Researcher: Our target is a DUF86 domain-containing protein from Methanobacterium, and the binder is a nanobody. The site poses a mixed problem: an oily, aromatic patch sits among acidic side chains, with a few basic ones close by. A binder has to cover the grease and still satisfy the charges. These are the chains, each numbered straight along from its first residue.

Target sequence: MTSNIFLDHILQSIDLIEDYTKDITKEEFLSTGFIHEPVIRRVKIIGESVKNMPCDFKDKYPEIPWETIANVRDVLESGDCDLDVVWETVKDEIPVLKTEILKINEVKITY

Starting nanobody: QVQLVESGGGLVQAGGSLRLSCAASGYTSRIYLIGWFRQAPGKEREGVAAMKISNGLELYADSVKGRFTISRDKGKNTVYLQMDSLKPEDTATYYCAAFIRDSDGTTYIQWGQGTQVTVSS

Here is the predicted structure of the unmutated complex.
Amino acid sequence: MTSNIFLDHILQSIDLIEDYTKDITKEEFLSTGFIHEPVIRRVKIIGESVKNMPCDFKDKYPEIPWETIANVRDVLESGDCDLDVVWETVKDEIPVLKTEILKINEVKITY
Amino acid sequence: QVQLVESGGGLVQAGGSLRLSCAASGYTSRIYLIGWFRQAPGKEREGVAAMKISNGLELYADSVKGRFTISRDKGKNTVYLQMDSLKPEDTATYYCAAFIRDSDGTTYIQWGQGTQVTVSS
Repeated sequence: MTSNIFLDHILQSIDLIEDYTKDITKEEFLSTGFIHEPVIRRVKIIGESVKNMPCDFKDKYPEIPWETIANVRDVLESGDCDLDVVWETVKDEIPVLKTEILKINEVKITY
Repeated sequence: QVQLVESGGGLVQAGGSLRLSCAASGYTSRIYLIGWFRQAPGKEREGVAAMKISNGLELYADSVKGRFTISRDKGKNTVYLQMDSLKPEDTATYYCAAFIRDSDGTTYIQWGQGTQVTVSS
């Protein structure tokens, strides 16, 4: 647990996304609501946490892809959910986000 | 090779509860995910809830989260679906489903026969 509750929510949601999708094929993800719906919910929570995080904190870590993740949340909220975009986020963006957040010293110590 | 037998369906008033059971037998060590799908007339079959065998992680569709609870009897190959606060929209045939990884690495879904749940207003 860190002193930044938004980082804690992001890391918890990443762990759940990894659990939900481990050993799951793309085809299973696309076709199975009890898999992709909780994943979508966790991606939205991550994006909301990024949007609510103080800008001065985000400015300290410009290497973290804050905007990319927040933009995915906006797309998911604004219209029809594109499951291919969610899958790409899980496979391409979430690991990058996790890697960069784990470089924050407080996170390294407590995670 | 894996056989699934559902029970517990029936007719219930809106706001009521039912508990579905699914007994698995045969080569059950090959099951990695087990749970429930449902199909209403004229609609596509949809996933409702499931549990990962390896770690007990529970998975829920948004339409049932907070109302339905999946559980498993630790000493037996039986999975349960507790359905609370039932709505007419929950009316469907409910199928137990086991996700199987065969010895050659291929995967498939084994289905139960289905049990009818009817929620009247």

Modeller: One caution first: every structure and every binding outcome we discuss is a computer prediction, not a measurement. In the starting model, the binder's L33, A50 and L59 pack on the target's F34, and F99 covers F34 and E28. Binder Y32 hydrogen-bonds to E28, K52 reaches the backbone of D19 and K22, and L57 lies on D19 and Y20. At the edge, binder D62 pairs with target R41. That is the first working design.

Researcher: Start in CDR3. Does R to K at position 101 leave binding intact?

Modeller: Yes, predicted binding is essentially untouched. R101 only grazes the target's D23, while K101 forms a salt bridge with it. Both side chains are positive, which probably explains why the swap matters so little. The working design keeps R101.

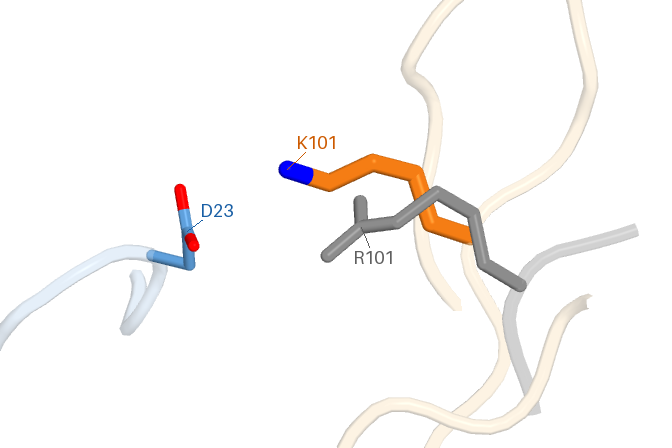
R101K, with the old side chain in gray, the new one in orange and the target's D23 in blue. Dashes in these pictures mark polar contacts in a single prediction; the text follows the consensus of the predictions, so the two can differ.

Researcher: Next, a triple mutant: L to I at position 57 and E to M at position 58, both in CDR2, plus F to W at position 99 in CDR3. Does it make the binder stickier to the target?

Modeller: No, it is predicted to be much less sticky. L57 packs on D19 and Y20, F99 packs on E28 and F34, and E58 has no steady contact. The mutant gives no dependable placement, so its new contacts can't be read. Tryptophan's extra bulk may be a problem at 99, but nothing here separates the three changes. None is kept.

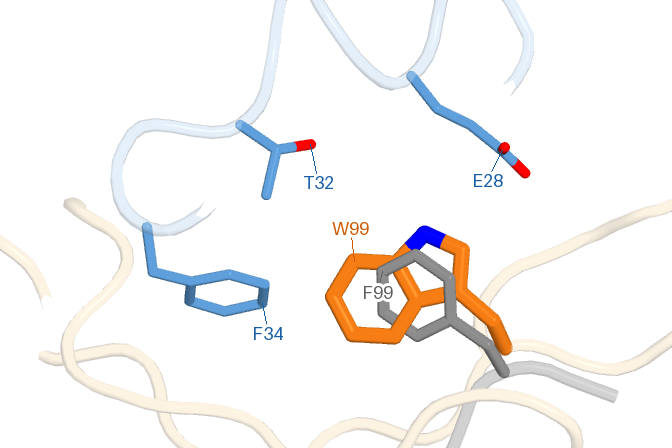
F99W beside the target's E28, T32 and F34.

Researcher: What about L to R at position 59 in CDR2? Does the binder become less sticky toward the target?

Modeller: Yes, far less sticky, by prediction. L59 packs on the target's Y20 and F34, and with R59 the model no longer settles on a reliable pose. This is a single change, so the loss belongs to it. The likely reason is that a large, charged side chain suits this oily spot badly. L59 stays.

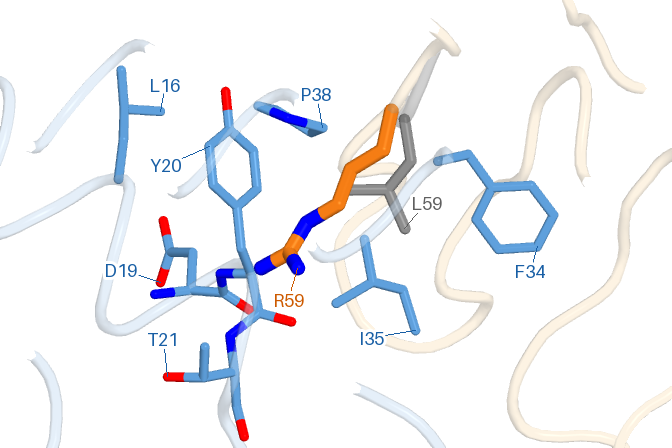
L59R laid onto the earlier design's pose, near the target's L16, D19, Y20, T21, F34, I35 and P38.

Researcher: Does a mutant with I to M at position 34 in CDR1 and I to L at position 53 in CDR2 still bind as well?

Modeller: Yes, the prediction is about level. Neither residue has a steady target contact before or after, and each change trades one oily side chain for another. That probably leaves the interface little to notice. The working design is unchanged.

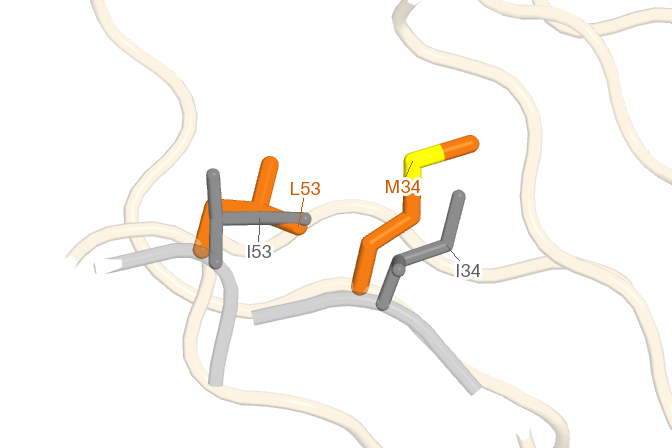
I34M and I53L, with no target residue close enough to be drawn.

Researcher: Now Y to W at position 32 in CDR1, with F to A at position 99 and T to Y at position 107, both in CDR3. Stickier?

Modeller: No, much less sticky in the model. Before the changes, Y32 hydrogen-bonds to E28, F99 packs on E28 and F34, and T107 just brushes E28. Afterwards the predicted pose is too uncertain to interpret. Alanine is probably too small to cover F34 as phenylalanine does, though the other two changes could share the blame. All three are dropped.

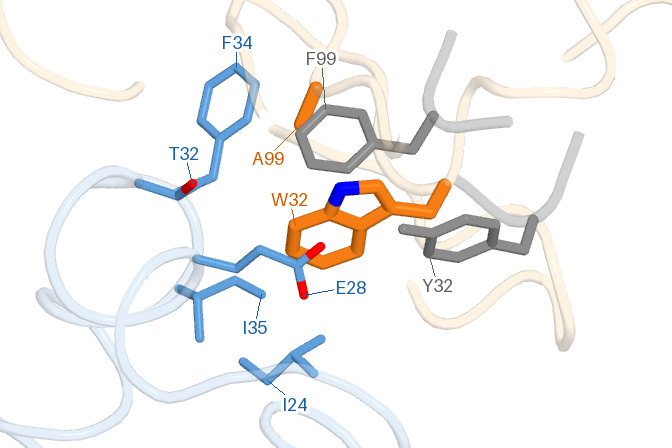
Y32W and F99A near the target's I24, E28, T32, F34 and I35.

Researcher: Back to position 59, this time L to M. Does that cost the binder any stickiness?

Modeller: No, it is predicted to become stickier, by a clear step. M59 packs on Y20 and F34 just as L59 does, and binder F37, in the framework, now also touches the target's T32. Methionine keeps the site oily and is more flexible, which may help it fit, but the contacts explain the gain only in part. M59 joins the working design.

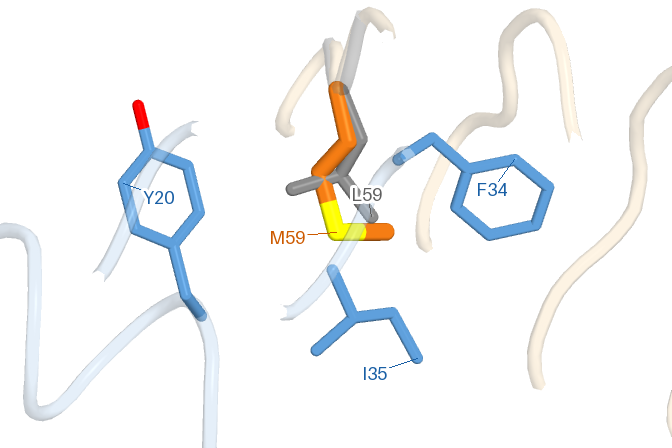
L59M against the target's Y20, F34 and I35.

Researcher: On top of M59, take Y to F at position 32, K to R at position 52 and T to R at position 107. Is binding left intact?

Modeller: Yes, and the prediction improves plainly. F32 gives up the hydrogen bond to E28 and packs on D23 instead. R52 keeps the side-chain hydrogen bonds to the backbone of D19 and K22 and adds packing on K22. R107, where T107 merely brushed E28, makes a salt bridge with it and a hydrogen bond to the backbone of D23. F99 also picks up I24. A positive charge facing E28 probably helps, but the three changes arrive together and share the credit. All are carried forward.

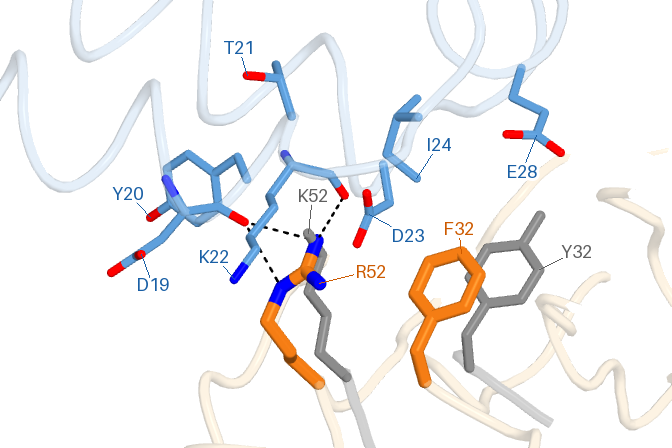
K52R and Y32F near the target's D19, Y20, T21, K22, D23, I24 and E28.

Researcher: Does A to F at position 50 in CDR2, paired with I to K at position 109 in CDR3, make a stickier binder?

Modeller: No, a far less sticky one is expected. A50 packs on F34, and I109 lightly touches E28. With both changed, the model finds no trustworthy arrangement. Phenylalanine may simply be too big where alanine sits against F34, but this pair alone can't prove it. A50 and I109 remain.

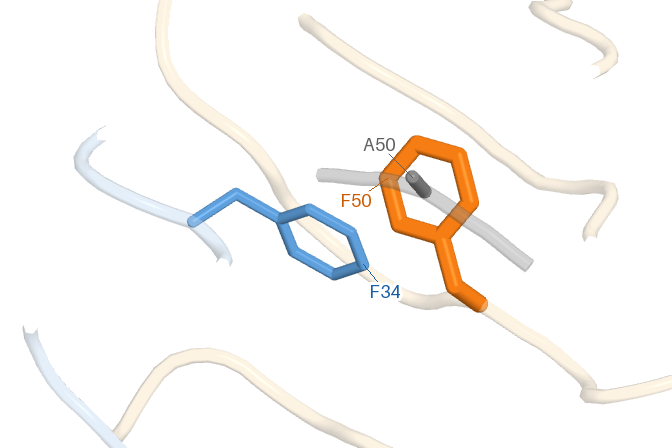
A50F beside the target's F34.

Researcher: Then R to K at position 52, F to N at position 99 and R to S at position 107. Does this mutant lose stickiness?

Modeller: Yes, a great deal, according to the prediction. K52 still hydrogen-bonds to the backbone of D19 and K22, and it packs on Y20 and I24. N99, however, loses the packing on I24, E28 and F34 and only grazes T32, while S107 loses the salt bridge to E28. The whole pose shifts. New hydrogen bonds from binder N55 and R101, to the backbone of D19 and D23, don't make up for it, and D62 loses its backbone hydrogen bond to E37. Losing the aromatic ring and a charge together is a plausible cause, with no way to split the blame. The working design stands.

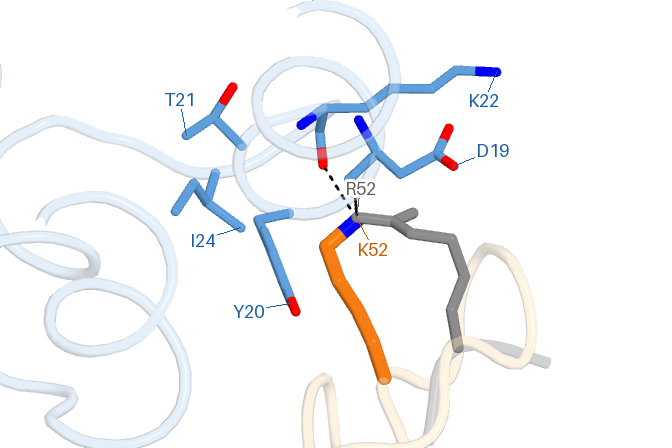
R52K near the target's D19, Y20, T21, K22 and I24.

Researcher: Does R to L at position 107 together with I to K at position 109 leave binding intact?

Modeller: Yes, the predicted binding is about the same. L107 gives up the salt bridge to E28 and packs on D23, while K109 makes its own salt bridge with E28. The positive charge has in effect moved from one position to the other, which may be why the result balances. Neither change is adopted.

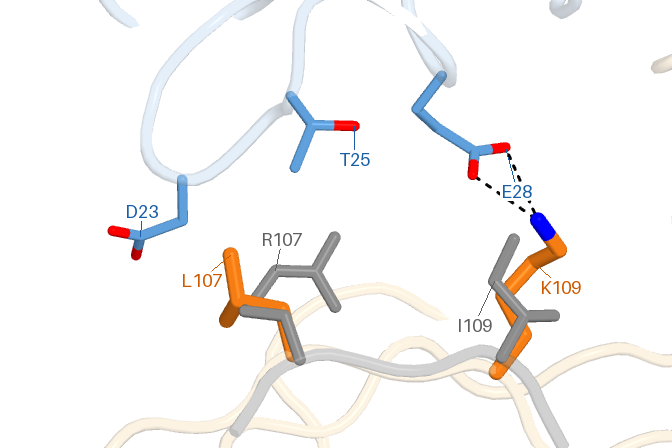
R107L and I109K near the target's D23, T25 and E28.

Researcher: Try F to R at position 32, L to I at position 57 and F to H at position 99. Stickier or not?

Modeller: Not stickier; the prediction is a large loss. F32 packs on D23, L57 on D19 and Y20, and F99 on I24, E28 and F34. The altered binder has no pose worth reading. Histidine is smaller and more polar than phenylalanine, which may weaken the oily contact at 99, but the changes aren't separated. All three are set aside.

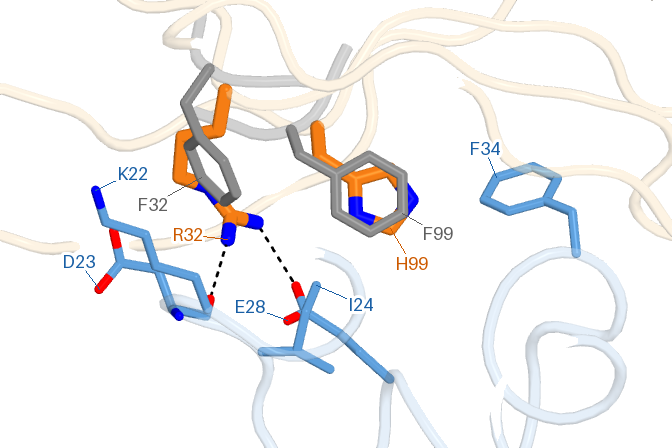
F99H and F32R near the target's K22, D23, I24, E28 and F34.

Researcher: Does M to S at position 59 make the binder less sticky?

Modeller: No, about equally sticky in the model. S59 still touches Y20 and F34, and its side chain gains a hydrogen bond to the backbone of F34. That bond probably offsets the smaller oily surface. With no gain, M59 stays.

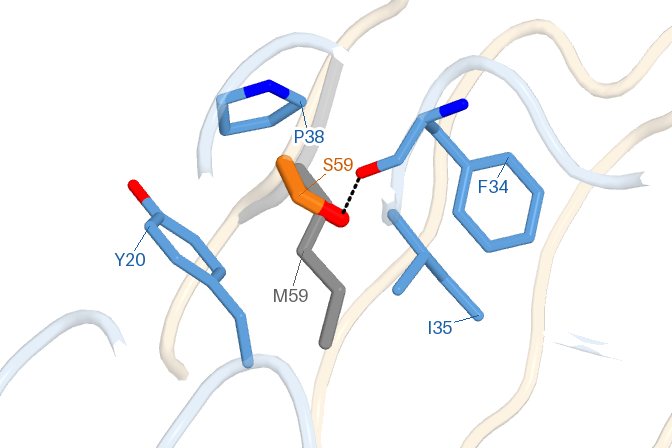
M59S near the target's Y20, F34, I35 and P38.

Researcher: And R to Y at position 52, on its own: is binding kept?

Modeller: No, it is predicted to be badly impaired. R52 holds the backbone of D19 and K22 and packs on K22. Y52 instead hydrogen-bonds to the backbone of Y20 and packs on that residue. Elsewhere, L33 loses F34, F37 loses T32 and F99 loses I24; new contacts from M59 to I35 and from R107 to T25 don't compensate. Tyrosine is a rigid ring without arginine's long, charged reach, which probably costs the old anchor. R52 stays.

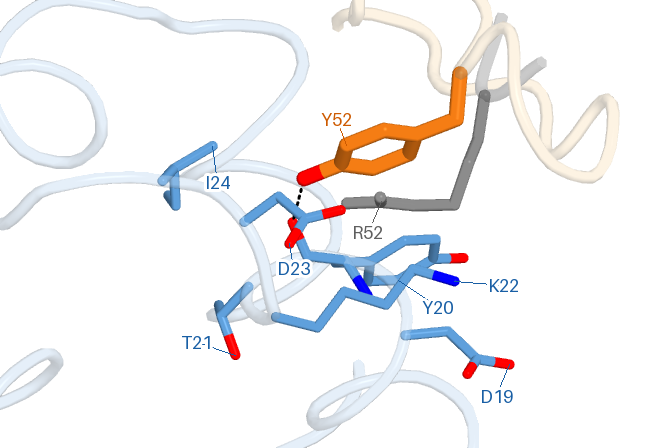
R52Y near the target's D19, Y20, T21, K22, D23 and I24.

Researcher: Here is R to G at position 30 in CDR1, with L to V at position 57 and M to S at position 59. Does the binder get stickier?

Modeller: No, it comes out about equally sticky by prediction. Position 30 has no steady contact either way. V57 still packs on D19 and Y20. S59 keeps Y20 and trades its packing on F34 for a hydrogen bond to that residue's backbone, while binder N55 gains one to D19. Valine is still oily, which probably lets it stand in for leucine. The working design doesn't change.

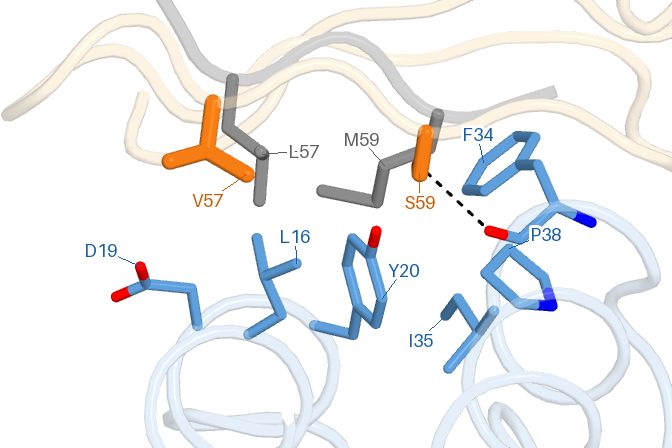
L57V and M59S near the target's L16, D19, Y20, F34, I35 and P38.

Researcher: With R to K at position 101 and I to N at position 109, does the binder become less sticky?

Modeller: No, it is predicted to become clearly stickier. K101 keeps the packing and salt bridge that R101 now has with D23. N109 hydrogen-bonds to E28, where I109 only skimmed it, and M59 also reaches I35. A polar group facing an acid is the likely benefit. R101K made little difference alone in the starting design, which points towards N109 without proving it. Both changes are carried forward.

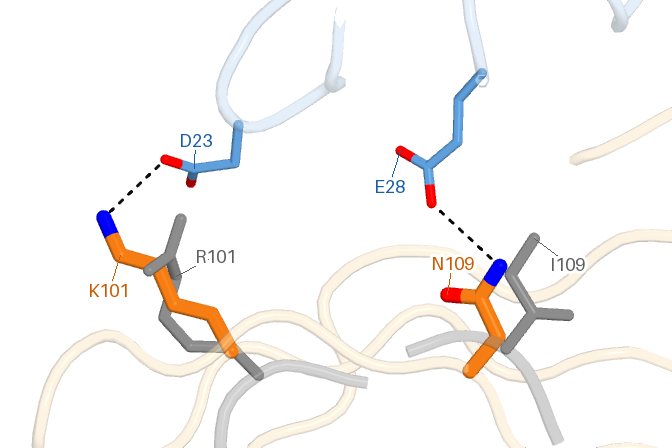
R101K and I109N near the target's D23 and E28.

Researcher: Does A to W at position 50 leave binding intact?

Modeller: No, the model predicts a severe loss. A50 packs on F34, and with W50 no dependable pose emerges. This is a lone change, so size is the probable culprit: the small alanine sits close against F34. A50 stays.

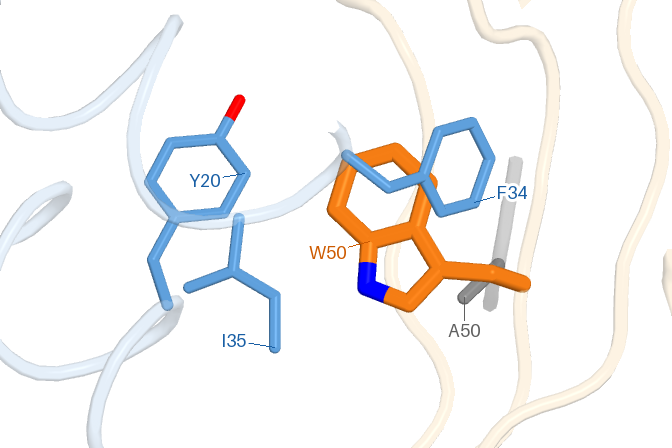
A50W near the target's Y20, F34 and I35.

Researcher: Which design is best overall, then?

Modeller: The working design with F32, R52, M59, K101, R107 and N109. It is predicted to bind far better than the start, though whether it really binds is unknown.

Final nanobody: QVQLVESGGGLVQAGGSLRLSCAASGYTSRIFLIGWFRQAPGKEREGVAAMRISNGLEMYADSVKGRFTISRDKGKNTVYLQMDSLKPEDTATYYCAAFIKDSDGTRYNQWGQGTQVTVSS

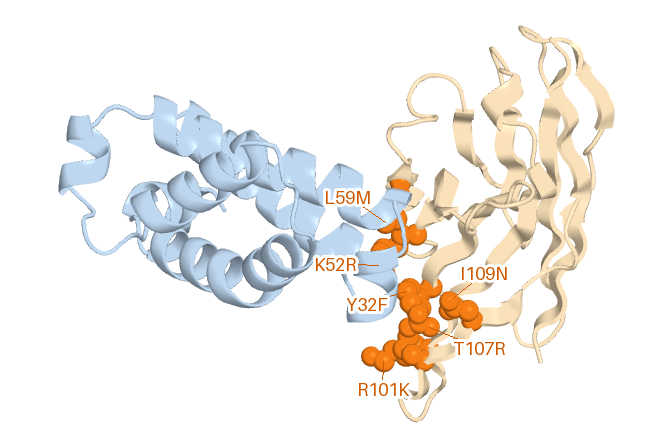
The whole final complex, with the target in pale blue, the binder in pale orange and the side chains that differ from the start as orange spheres.

Researcher: So what does this target want from a binder?

Modeller: The predictions favor an oily core with charged and polar groups around it. Against F34, keep position 50 small: tryptophan fails there alone, and phenylalanine fails in a pair. Position 59 accepts leucine, serine or, in the best design, methionine, but not arginine. Phenylalanine at 99 looks valuable, since tryptophan, alanine, asparagine and histidine all appear in failed mutants, though never alone. At 57, leucine is the safe choice and valine is tolerated in company; isoleucine appears only in failed combinations, so its own effect is open.

Around that core, position 52 wants a long, positive side chain that can reach the backbone of D19 and K22; tyrosine is one to avoid. Lysine or arginine at 101 suits D23. E28 favors a partner from 107 or 109: arginine at 107 with asparagine at 109 is the best pairing seen, and lysine at 109 can cover for leucine at 107. Phenylalanine at 32 belongs to a successful set, while tryptophan and arginine there appear only in failed ones. L33, F37, D62 and K65 also line the modelled interface, but no change tests them, so keeping them is the cautious choice.